Substitutions at the Interface of a 72-Residue Minibinder

The target is a Gp37 family protein from Nostocales; the sequence shown may be one domain of it.

Target sequence: MLTQIKSAIALHLQPLSDRAKIIADDTDGEAGSKSQVRADYTIRIGYGSTTFTPPSTTETVGLQQGDRTFQISIEVKDFRNEDKTVQLLEDVENLLMGFHPCVKGVIGEIYLESDRFMKSDQGIYFYIVNVSVPCIIVKR

Starting binder sequence: GIRLLPYPFDADDEEDAIAYAAGVAFRNGAETIAGIEALYERFKREDRDEPDYDKTVKAFEALLAFLRRNAQ

Here is the predicted structure of the unmutated complex.
């Protein structure tokens, strides 16, 4: 479920692929050393957390709802254009708000939780958009 | 009508059918057996023209059977 949701989000953000590199999975070993290509913007999709809702009755004990939060990191390597950065952040929000990932266990549309500036590290500036995905978990 | 989920499922796979119907139930705020029964009756009454009507009926029956087994 979690990996499929990350992939669905990355696919839905593809309209932004001319403005940012979009990464939904770990960028392990094999390809990383060949990349001399810098993107001024990188969008990285990570798992955040899940808040599970306690069952309201014992009648549905094999079923549990949870909101799964995903962190959309916007990594900025050239901070001199703050207006482009803000516009990209807002465009991510506009694409994701109301999107229903076609992944088993997802029962509703993505909603926005928060955005913030997170940190700077070695000339790279990090902005985070947190989104939540309503899900159900069925015990096997 | 009731709100369905926008993805396919295999009605002949009991786990898949239960998961789909459970998702539909919670999407519509039905979290008890009685609530799920009411939702299912509404589906049968209002959504007979749904392309996947027969599959969805089978999924609701599988969910209710699963829940009744677990309730003892």
């Amino acid at each position: 479920m979690l990996t499929q949701i990350k992939s669905a989000i990355a696919l839905h953000l593809q309209p932004l692929s001319d403005r940012a590199k979009i990464i939904a999975d770990d960028t392990d070993g094999e390809a990383g050393s060949k990349s001399q290509v810098r993107a001024d913007y990188t969008i990285r999709i990570g798992y955040g957390s899940t808040t599970f809702t306690p069952p309201s009755t014992t009648e549905t004990v094999g079923l549990q709802q949870g909101d799964r939060t995903f962190q959309i990191s916007i990594e900025v390597k050239d901070f001199r254009n703050e207006d482009k950065t803000v516009q990209l952040l807002e465009d991510v929000e506009n694409l994701l708000m109301g999107f229903h990932p076609c992944v088993k266990g997802v029962i509703g549309e993505i909603y926005l939780e928060s955005d913030r500036f997170m940190k700077s590290d070695q000339g790279i500036y990090f902005y985070i958009v947190n989104v939540s995905v309503p899900c159900i978990i069925v015990k096997r | 009508g009731i709100r369905l989920l926008p993805y396919p499922f295999d009605a002949d796979d009991e786990e898949d059918a239960i998961a789909y119907a459970a998702g539909v139930a919670f999407r519509n705020g039905a979290e008890t057996i009685a609530g799920i029964e009411a939702l299912y009756e509404r589906f049968k009454r209002e959504d007979r023209d749904e392309p996947d009507y027969d599959k969805t009926v089978k999924a609701f029956e599988a969910l209710l059977a699963f829940l009744r087994r677990n309730a003892q």

Nothing here was tested in the laboratory: the structures are computed, and every effect on binding is a model's prediction.

1. Binder residue Ala22 sits on the first helix and rests against the target's Leu63, a strand residue. What happens if A22V puts a slightly larger hydrophobic side chain there? Prediction: the variant ranks lower than the starting design, which remains the best design so far. The model gives no dependable placement for this variant, so its new contacts cannot be read. One possible inference is that the extra bulk of valine is hard to fit where alanine sat against Leu63.

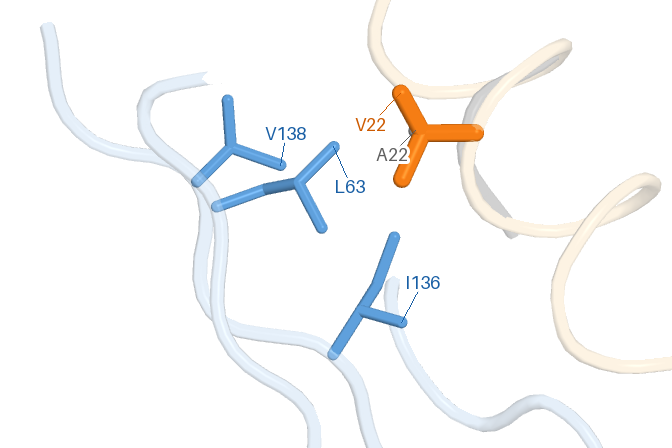
Close-up of A22V, with the old side chain in gray, the new one in orange and target residues Leu63, Ile136 and Val138 in blue. Each close-up shows one of several predicted models, with close polar atoms joined by dashes; the text goes by what most predictions agree on, which may be fewer bonds.

2. Glu15, also on the binder's first helix, has no steady contact with the target. Does E15H give this position a role? Prediction: the substitution is predicted to boost binding, and it is carried forward in the best design so far. The His15 side chain hydrogen-bonds to the backbone of the target's Val138, and it both hydrogen-bonds to and packs against the target's Arg140. Nearby, binder residue Ala19 gains a contact with Val138. The likely reason is that histidine offers a polar ring that can use both neighbors, where glutamate used neither.

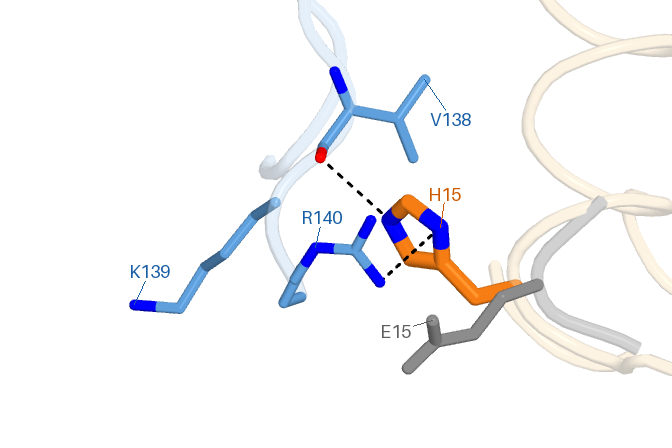
Close-up of E15H, with target residues Val138, Lys139 and Arg140.

3. Leu5 lies in the binder's N-terminal loop and packs against the target's Ile107, a loop residue. Would the larger, aromatic side chain of L5F serve better? Prediction: the change is computed to be unfavorable, so Leu5 stays. Phe5 keeps Ile107 and adds His100, and far along the chain binder residue Asn70 gains a hydrogen bond to the backbone of the target's Val61. Against that, the binder's Pro6 loses its contact with His100, and Tyr7 loses its hydrogen bond to the backbone of Gly105. It seems that the bulkier ring gains surface at its neighbors' expense.

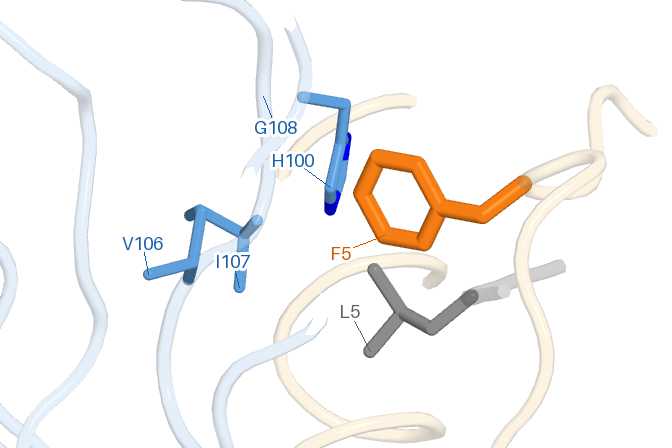
Close-up of L5F, with target residues His100, Val106, Ile107 and Gly108.

4. Glu31 is in the loop after the binder's first helix, where it makes only light contact with the target's Ser56, Thr57, Thr60 and Gln65. Can E31R, which swaps a negative charge for a longer, positive side chain, do more? Prediction: this one ranks higher, and Arg31 joins His15 in the best design so far. Arg31 now hydrogen-bonds to Gln65, and binder residue Phe26 gains packing against the target's Gln64. A reasonable inference is that the longer polar side chain reaches Gln65 more effectively than glutamate did.

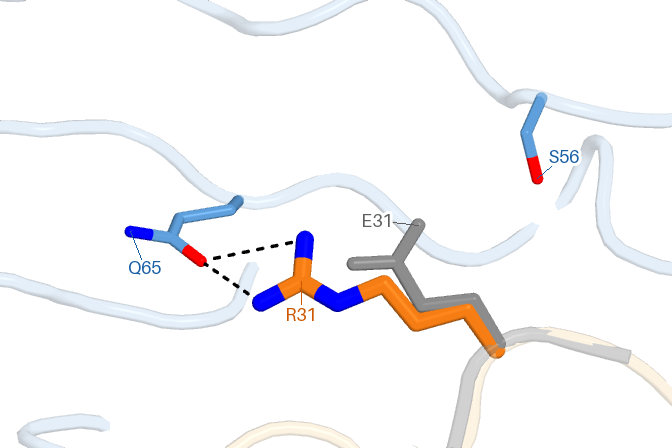
Close-up of E31R, with target residues Ser56 and Gln65.

5. Back at Leu5, still packed on the target's Ile107: does L5W, with the largest aromatic side chain, suit the spot? Prediction: the design is predicted to bind much more weakly, and Leu5 is kept. Trp5 touches Ile107 and Gly108, but the whole binder shifts in its computed pose. Tyr7 picks up His100 and a hydrogen bond to Glu109 while giving up its packing on Val103 and Lys104. Asp13 of the binder forms a salt bridge with the target's Lys104, and Pro6 loses His100. As with phenylalanine, the likely problem is size: the loop appears unable to take a large ring without rearranging.

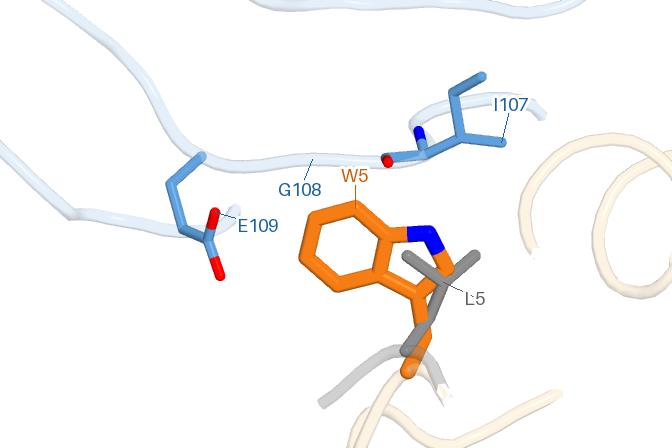
Close-up of L5W, with the old binder laid onto the new pose and target residues Ile107, Gly108 and Glu109.

6. Ile18, on the binder's first helix, only brushes the target's Val138. Does it matter if I18V trims this side chain slightly? Prediction: the substitution is predicted to be tolerated, with a ranking about level with the best design so far, which is left unchanged. Val18 brushes Val138 just as lightly as before. That fits the chemistry, since both side chains are hydrophobic and branched, and little contact was at stake.

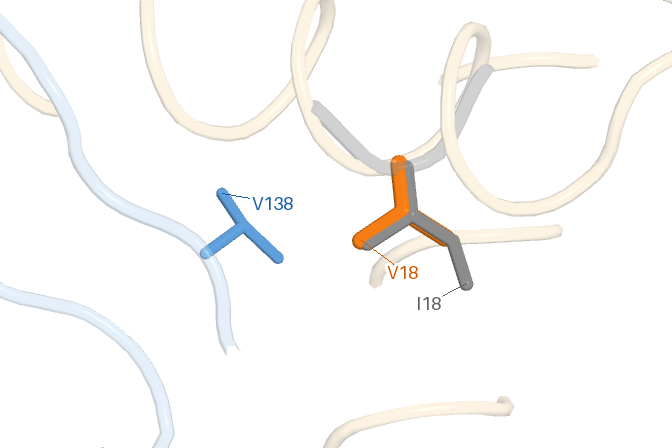
Close-up of I18V, with target residue Val138.

7. Phe66 is on the binder's third helix, in glancing contact with the target's Leu63 and Lys139. Would F66W, a larger aromatic, make fuller use of this edge? Prediction: it is predicted to be advantageous, and Trp66 is carried forward alongside His15 and Arg31. The new side chain packs against the target's Gly62 and Leu63, replacing a light touch with firmer contact. The probable reason is the greater size of tryptophan, which gives it more nonpolar surface to lay against them.

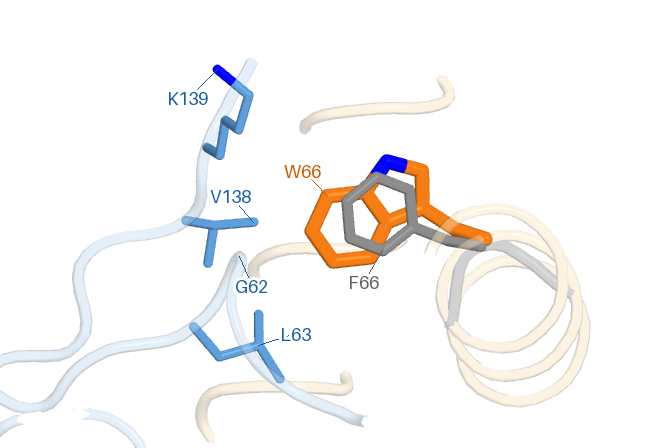
Close-up of F66W, with target residues Gly62, Leu63, Val138 and Lys139.

8. Tyr7, in the binder's N-terminal loop, packs on the target's Val103 and Lys104, and its side chain hydrogen-bonds to the backbone of Gly105. Can Y7K replace the aromatic ring with a flexible, charged chain? Prediction: the variant is predicted to bind more weakly, so Tyr7 remains. Lys7 still packs against Val103 and Lys104 and adds Cys102, but the hydrogen bond to Gly105 is gone. Part of the cost may also be charge, because the new lysine sits beside the target's own Lys104.

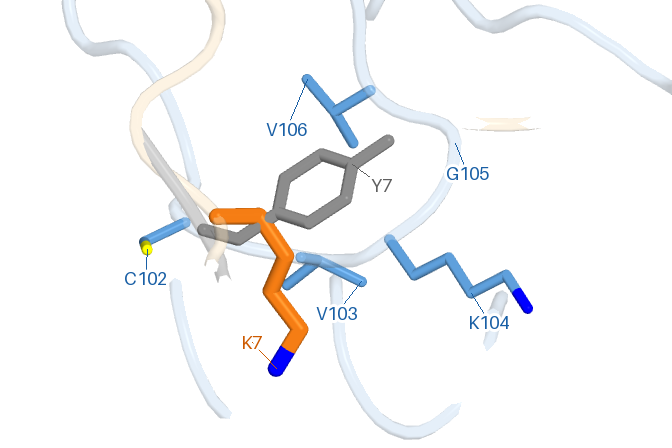
Close-up of Y7K, with target residues Cys102, Val103, Lys104, Gly105 and Val106.

9. Arg31, the loop residue introduced in step 4, now hydrogen-bonds to Gln65 through its side chain and to Thr60 through its backbone. What does R31L do, keeping some bulk but removing the charge and polarity? Prediction: the substitution is predicted to be badly damaging, and Arg31 stays. The model offers no trustworthy placement for the variant, so its contacts say nothing. What can be inferred is that leucine has no polar group with which to replace the side-chain bond to Gln65.

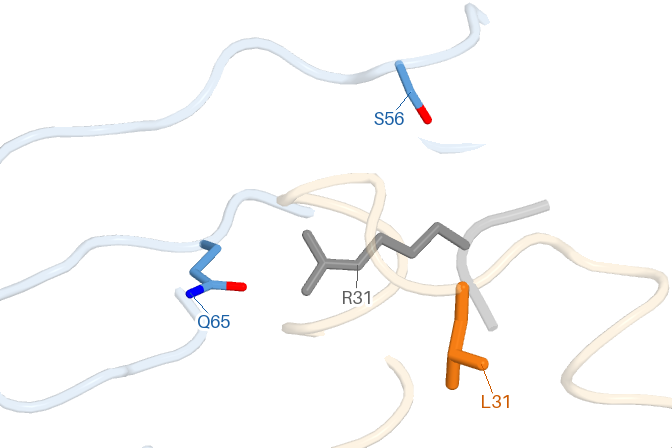
Close-up of R31L, with the variant laid onto the earlier design's pose and target residues Ser56 and Gln65.

10. His15 hydrogen-bonds to the backbone of the target's Val138 and packs on Arg140. Since Arg140 is positive, would the negative charge of H15D be a better match? Prediction: it ranks lower, and His15 is retained. Asp15 does form a salt bridge with Arg140, yet the hydrogen bond to Val138 disappears, and binder residue Ala19 loses its packing on Val138 as well. The suggestion is that one charge pairing does not make up for the contacts lost around Val138.

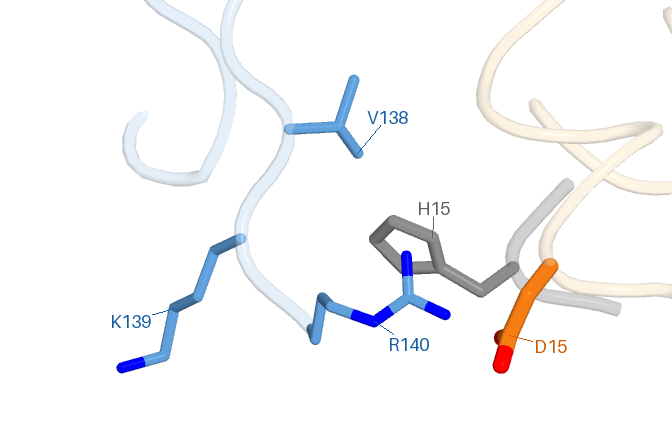
Close-up of H15D, with target residues Val138, Lys139 and Arg140.

11. Arg27, on the binder's first helix, is busy: its side chain hydrogen-bonds to the target's His100 and to the backbone of Ile107, and it forms a salt bridge with Glu109. Could R27I trade all this for hydrophobic contact? Prediction: binding is predicted to diminish sharply, and Arg27 stays. Ile27 packs on Ile107, while elsewhere Tyr7 gains Cys102 and Asp16 gains packing on Lys104. However, Phe26 loses Gln64 and Arg31 loses its bond to Gln65. The simplest inference is that an uncharged, nonpolar side chain cannot replace arginine's polar contacts.

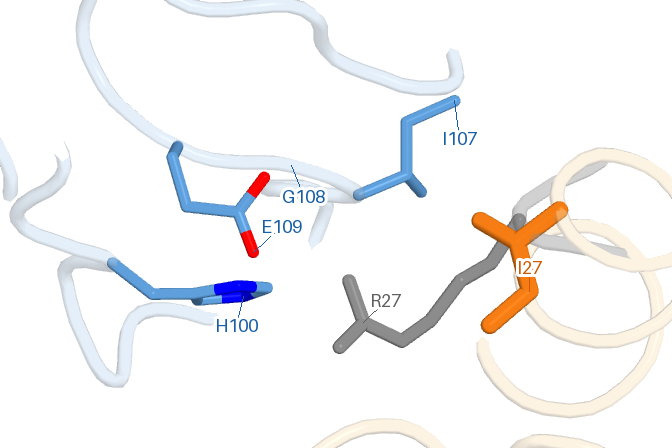
Close-up of R27I, with target residues His100, Ile107, Gly108 and Glu109.

12. Thr32, in the binder loop beside Arg31, lightly touches the target's Thr57, Glu59 and Thr60. Is anything lost when T32S removes one methyl group? Prediction: the ranking hardly moves, and the best design so far keeps Thr32. Ser32 still grazes Glu59 and Thr60, though not Thr57. Both side chains are small and carry a hydroxyl, so a near-neutral result is unsurprising.

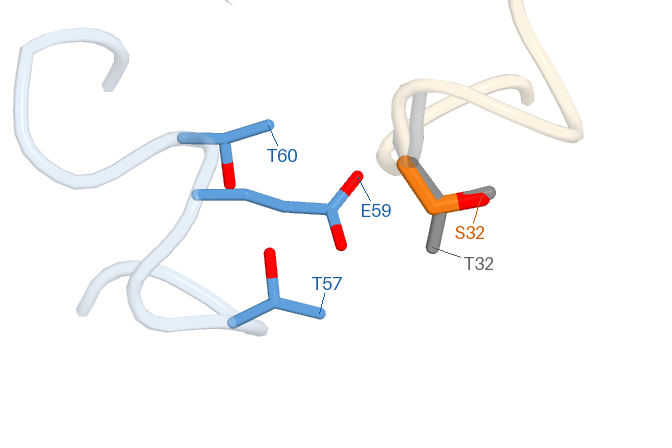
Close-up of T32S, with target residues Thr57, Glu59 and Thr60.

13. Arg27 still holds His100, the backbone of Ile107 and Glu109. What if R27E reverses its charge? Prediction: the substitution is computed to be unfavorable, and Arg27 is kept. Glu27 only grazes His100 and Ile107, and the salt bridge and both hydrogen bonds are lost. Charge is the likely reason, as a negative side chain cannot pair with the target's negative Glu109. The drop is nevertheless smaller than with isoleucine, a difference the contacts do not explain.

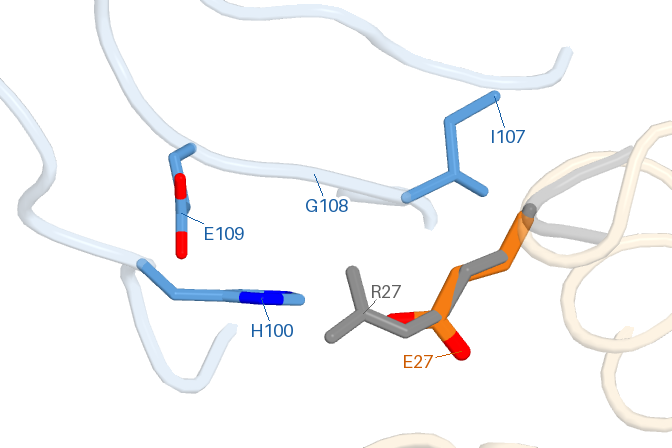
Close-up of R27E, with target residues His100, Ile107, Gly108 and Glu109.

14. Would R27N, which keeps polarity at position 27 but gives up arginine's length and charge, hold on to His100, Ile107 and Glu109? Prediction: it is predicted to be strongly damaging, so Arg27 stays in place. Asn27 has only slight contact with Ile107 and Gly108, and at a distance Arg31 loses its backbone hydrogen bond to Thr60. Polarity alone does not seem to be enough; asparagine is probably too short, and it has no charge to offer Glu109.

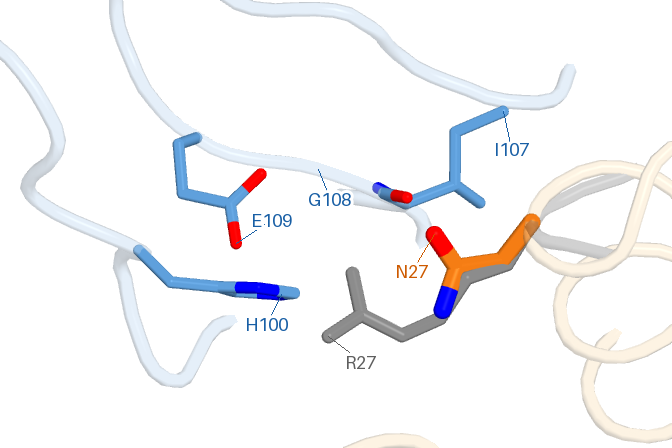
Close-up of R27N, with target residues His100, Ile107, Gly108 and Glu109.

15. The binder has its own Leu63, on the third helix, and it lightly touches the target's Leu63. Does L63V, a slightly smaller hydrophobic, change much? Prediction: the effect is about neutral, and the binder's Leu63 is left as it was. Val63 makes no steady contact with the target. Because the original touch was so slight, losing it probably costs little.

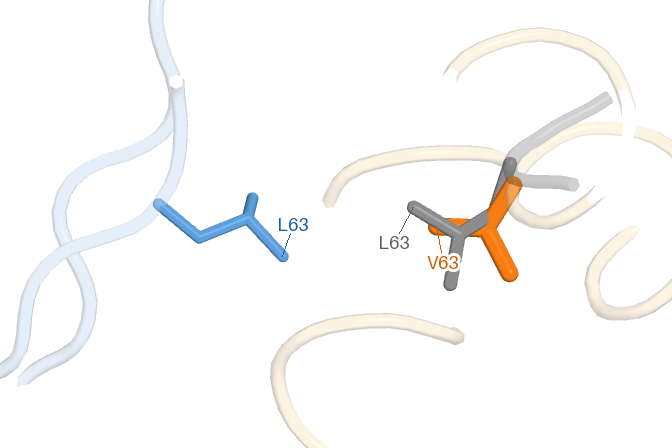
Close-up of L63V in the binder, with the target's own Leu63.

16. Arg31 hydrogen-bonds to Gln65 by its side chain and to Thr60 by its backbone. What remains if R31A cuts the side chain back to a single methyl group? Prediction: the variant ranks far lower, and Arg31 stays. Once again the model cannot place the variant reliably, so there are no new contacts to interpret. As with leucine, the inference is limited to what alanine lacks: a polar side chain able to bond with Gln65.

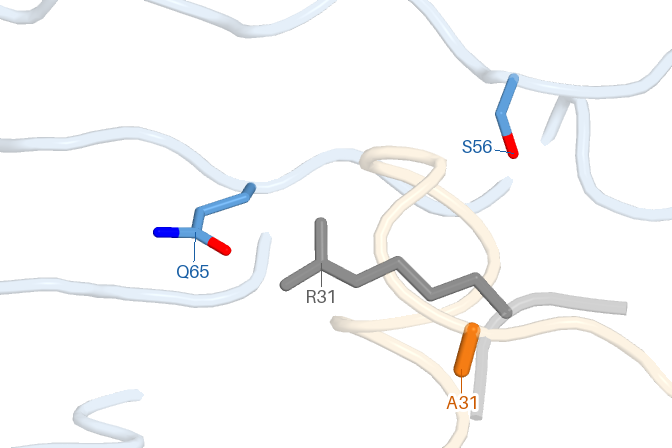
Close-up of R31A, with the variant laid onto the earlier design's pose and target residues Ser56 and Gln65.

17. His15 bonds to the backbone of Val138 and packs on Arg140. Could H15I do the job through hydrophobic contact, given that Val138 is nonpolar? Prediction: binding is predicted to weaken, and His15 remains. Ile15 makes no steady contact with the target, and Ala19 again loses Val138. A likely reason is that isoleucine's nonpolar side chain cannot form the hydrogen bond that histidine makes here.

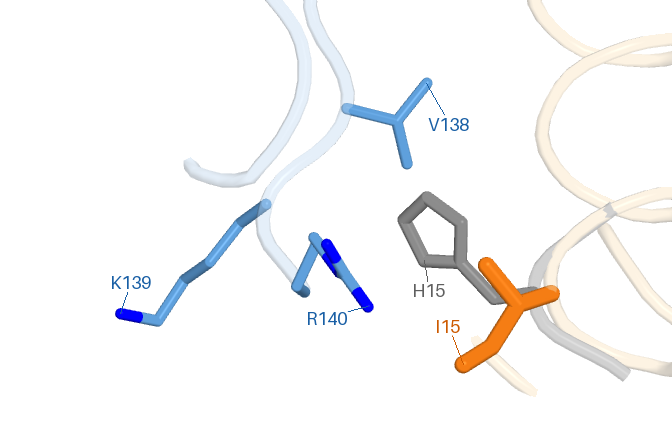
Close-up of H15I, with target residues Val138, Lys139 and Arg140.

18. Ala22 still rests against the target's Leu63. What does A22E do, bringing in a longer, negatively charged side chain? Prediction: it is predicted to be severely damaging, and Ala22 is kept. No reliable pose emerges, so the contacts cannot show why. A fair inference is that a large, charged group is poorly matched to nonpolar Leu63.

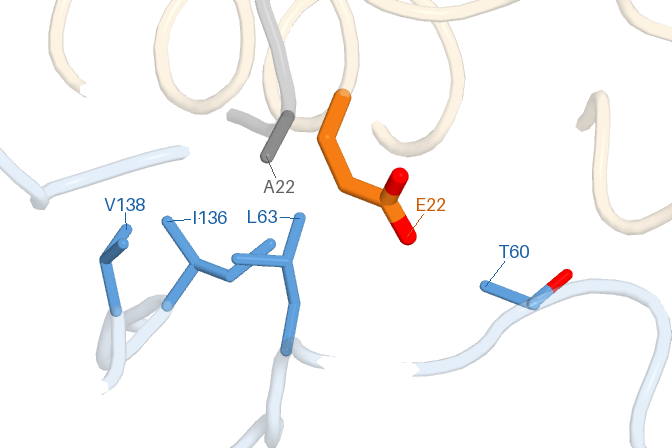
Close-up of A22E, with target residues Thr60, Leu63, Ile136 and Val138.

The best design overall carries E15H + E31R + F66W, and it is predicted to bind far more tightly than the starting design.

Final binder sequence: GIRLLPYPFDADDEHDAIAYAAGVAFRNGARTIAGIEALYERFKREDRDEPDYDKTVKAFEALLAWLRRNAQ

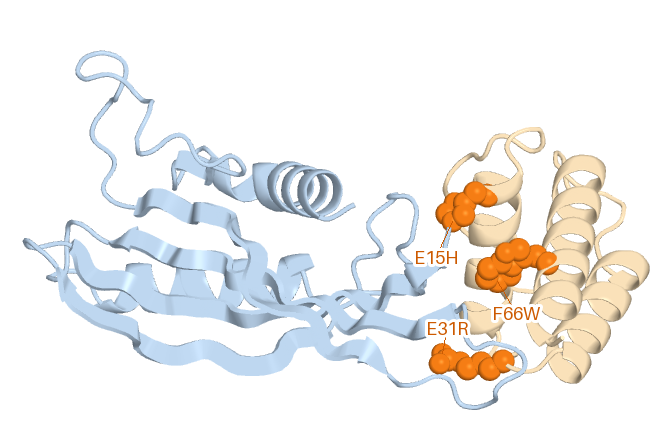
The whole final complex, with the target in pale blue, the binder in pale orange and the side chains that differ from the start as orange spheres.

What this target wants from a binder

The predictions favor a long, positive side chain at position 27, where arginine meets His100, Ile107 and Glu109; nonpolar, negative and short polar replacements all rank lower. They also favor arginine at position 31, within reach of Gln65, over glutamate, leucine and alanine. At position 15 they favor histidine, which serves Val138 and Arg140 together; neither a negative charge nor a nonpolar side chain matches it.

Against the target's Leu63, size depends on location. Position 22 favors small alanine, and both larger replacements rank lower, though without reliable poses to explain why. Position 66, at the edge formed by Gly62 and Leu63, favors broad tryptophan over phenylalanine. Near Ile107, position 5 favors leucine, and large aromatic rings there are best avoided because they disturb neighboring contacts. Tyrosine is favored over lysine at position 7, where it packs beside Lys104 and bonds to the backbone of Gly105.

Positions 18, 32 and 63 tolerate slight trimming, which says nothing about bolder changes. Other binder residues, including Arg3, Asp16, Phe26 and Leu67, make contacts in the final model but were never varied, so their importance remains an open question.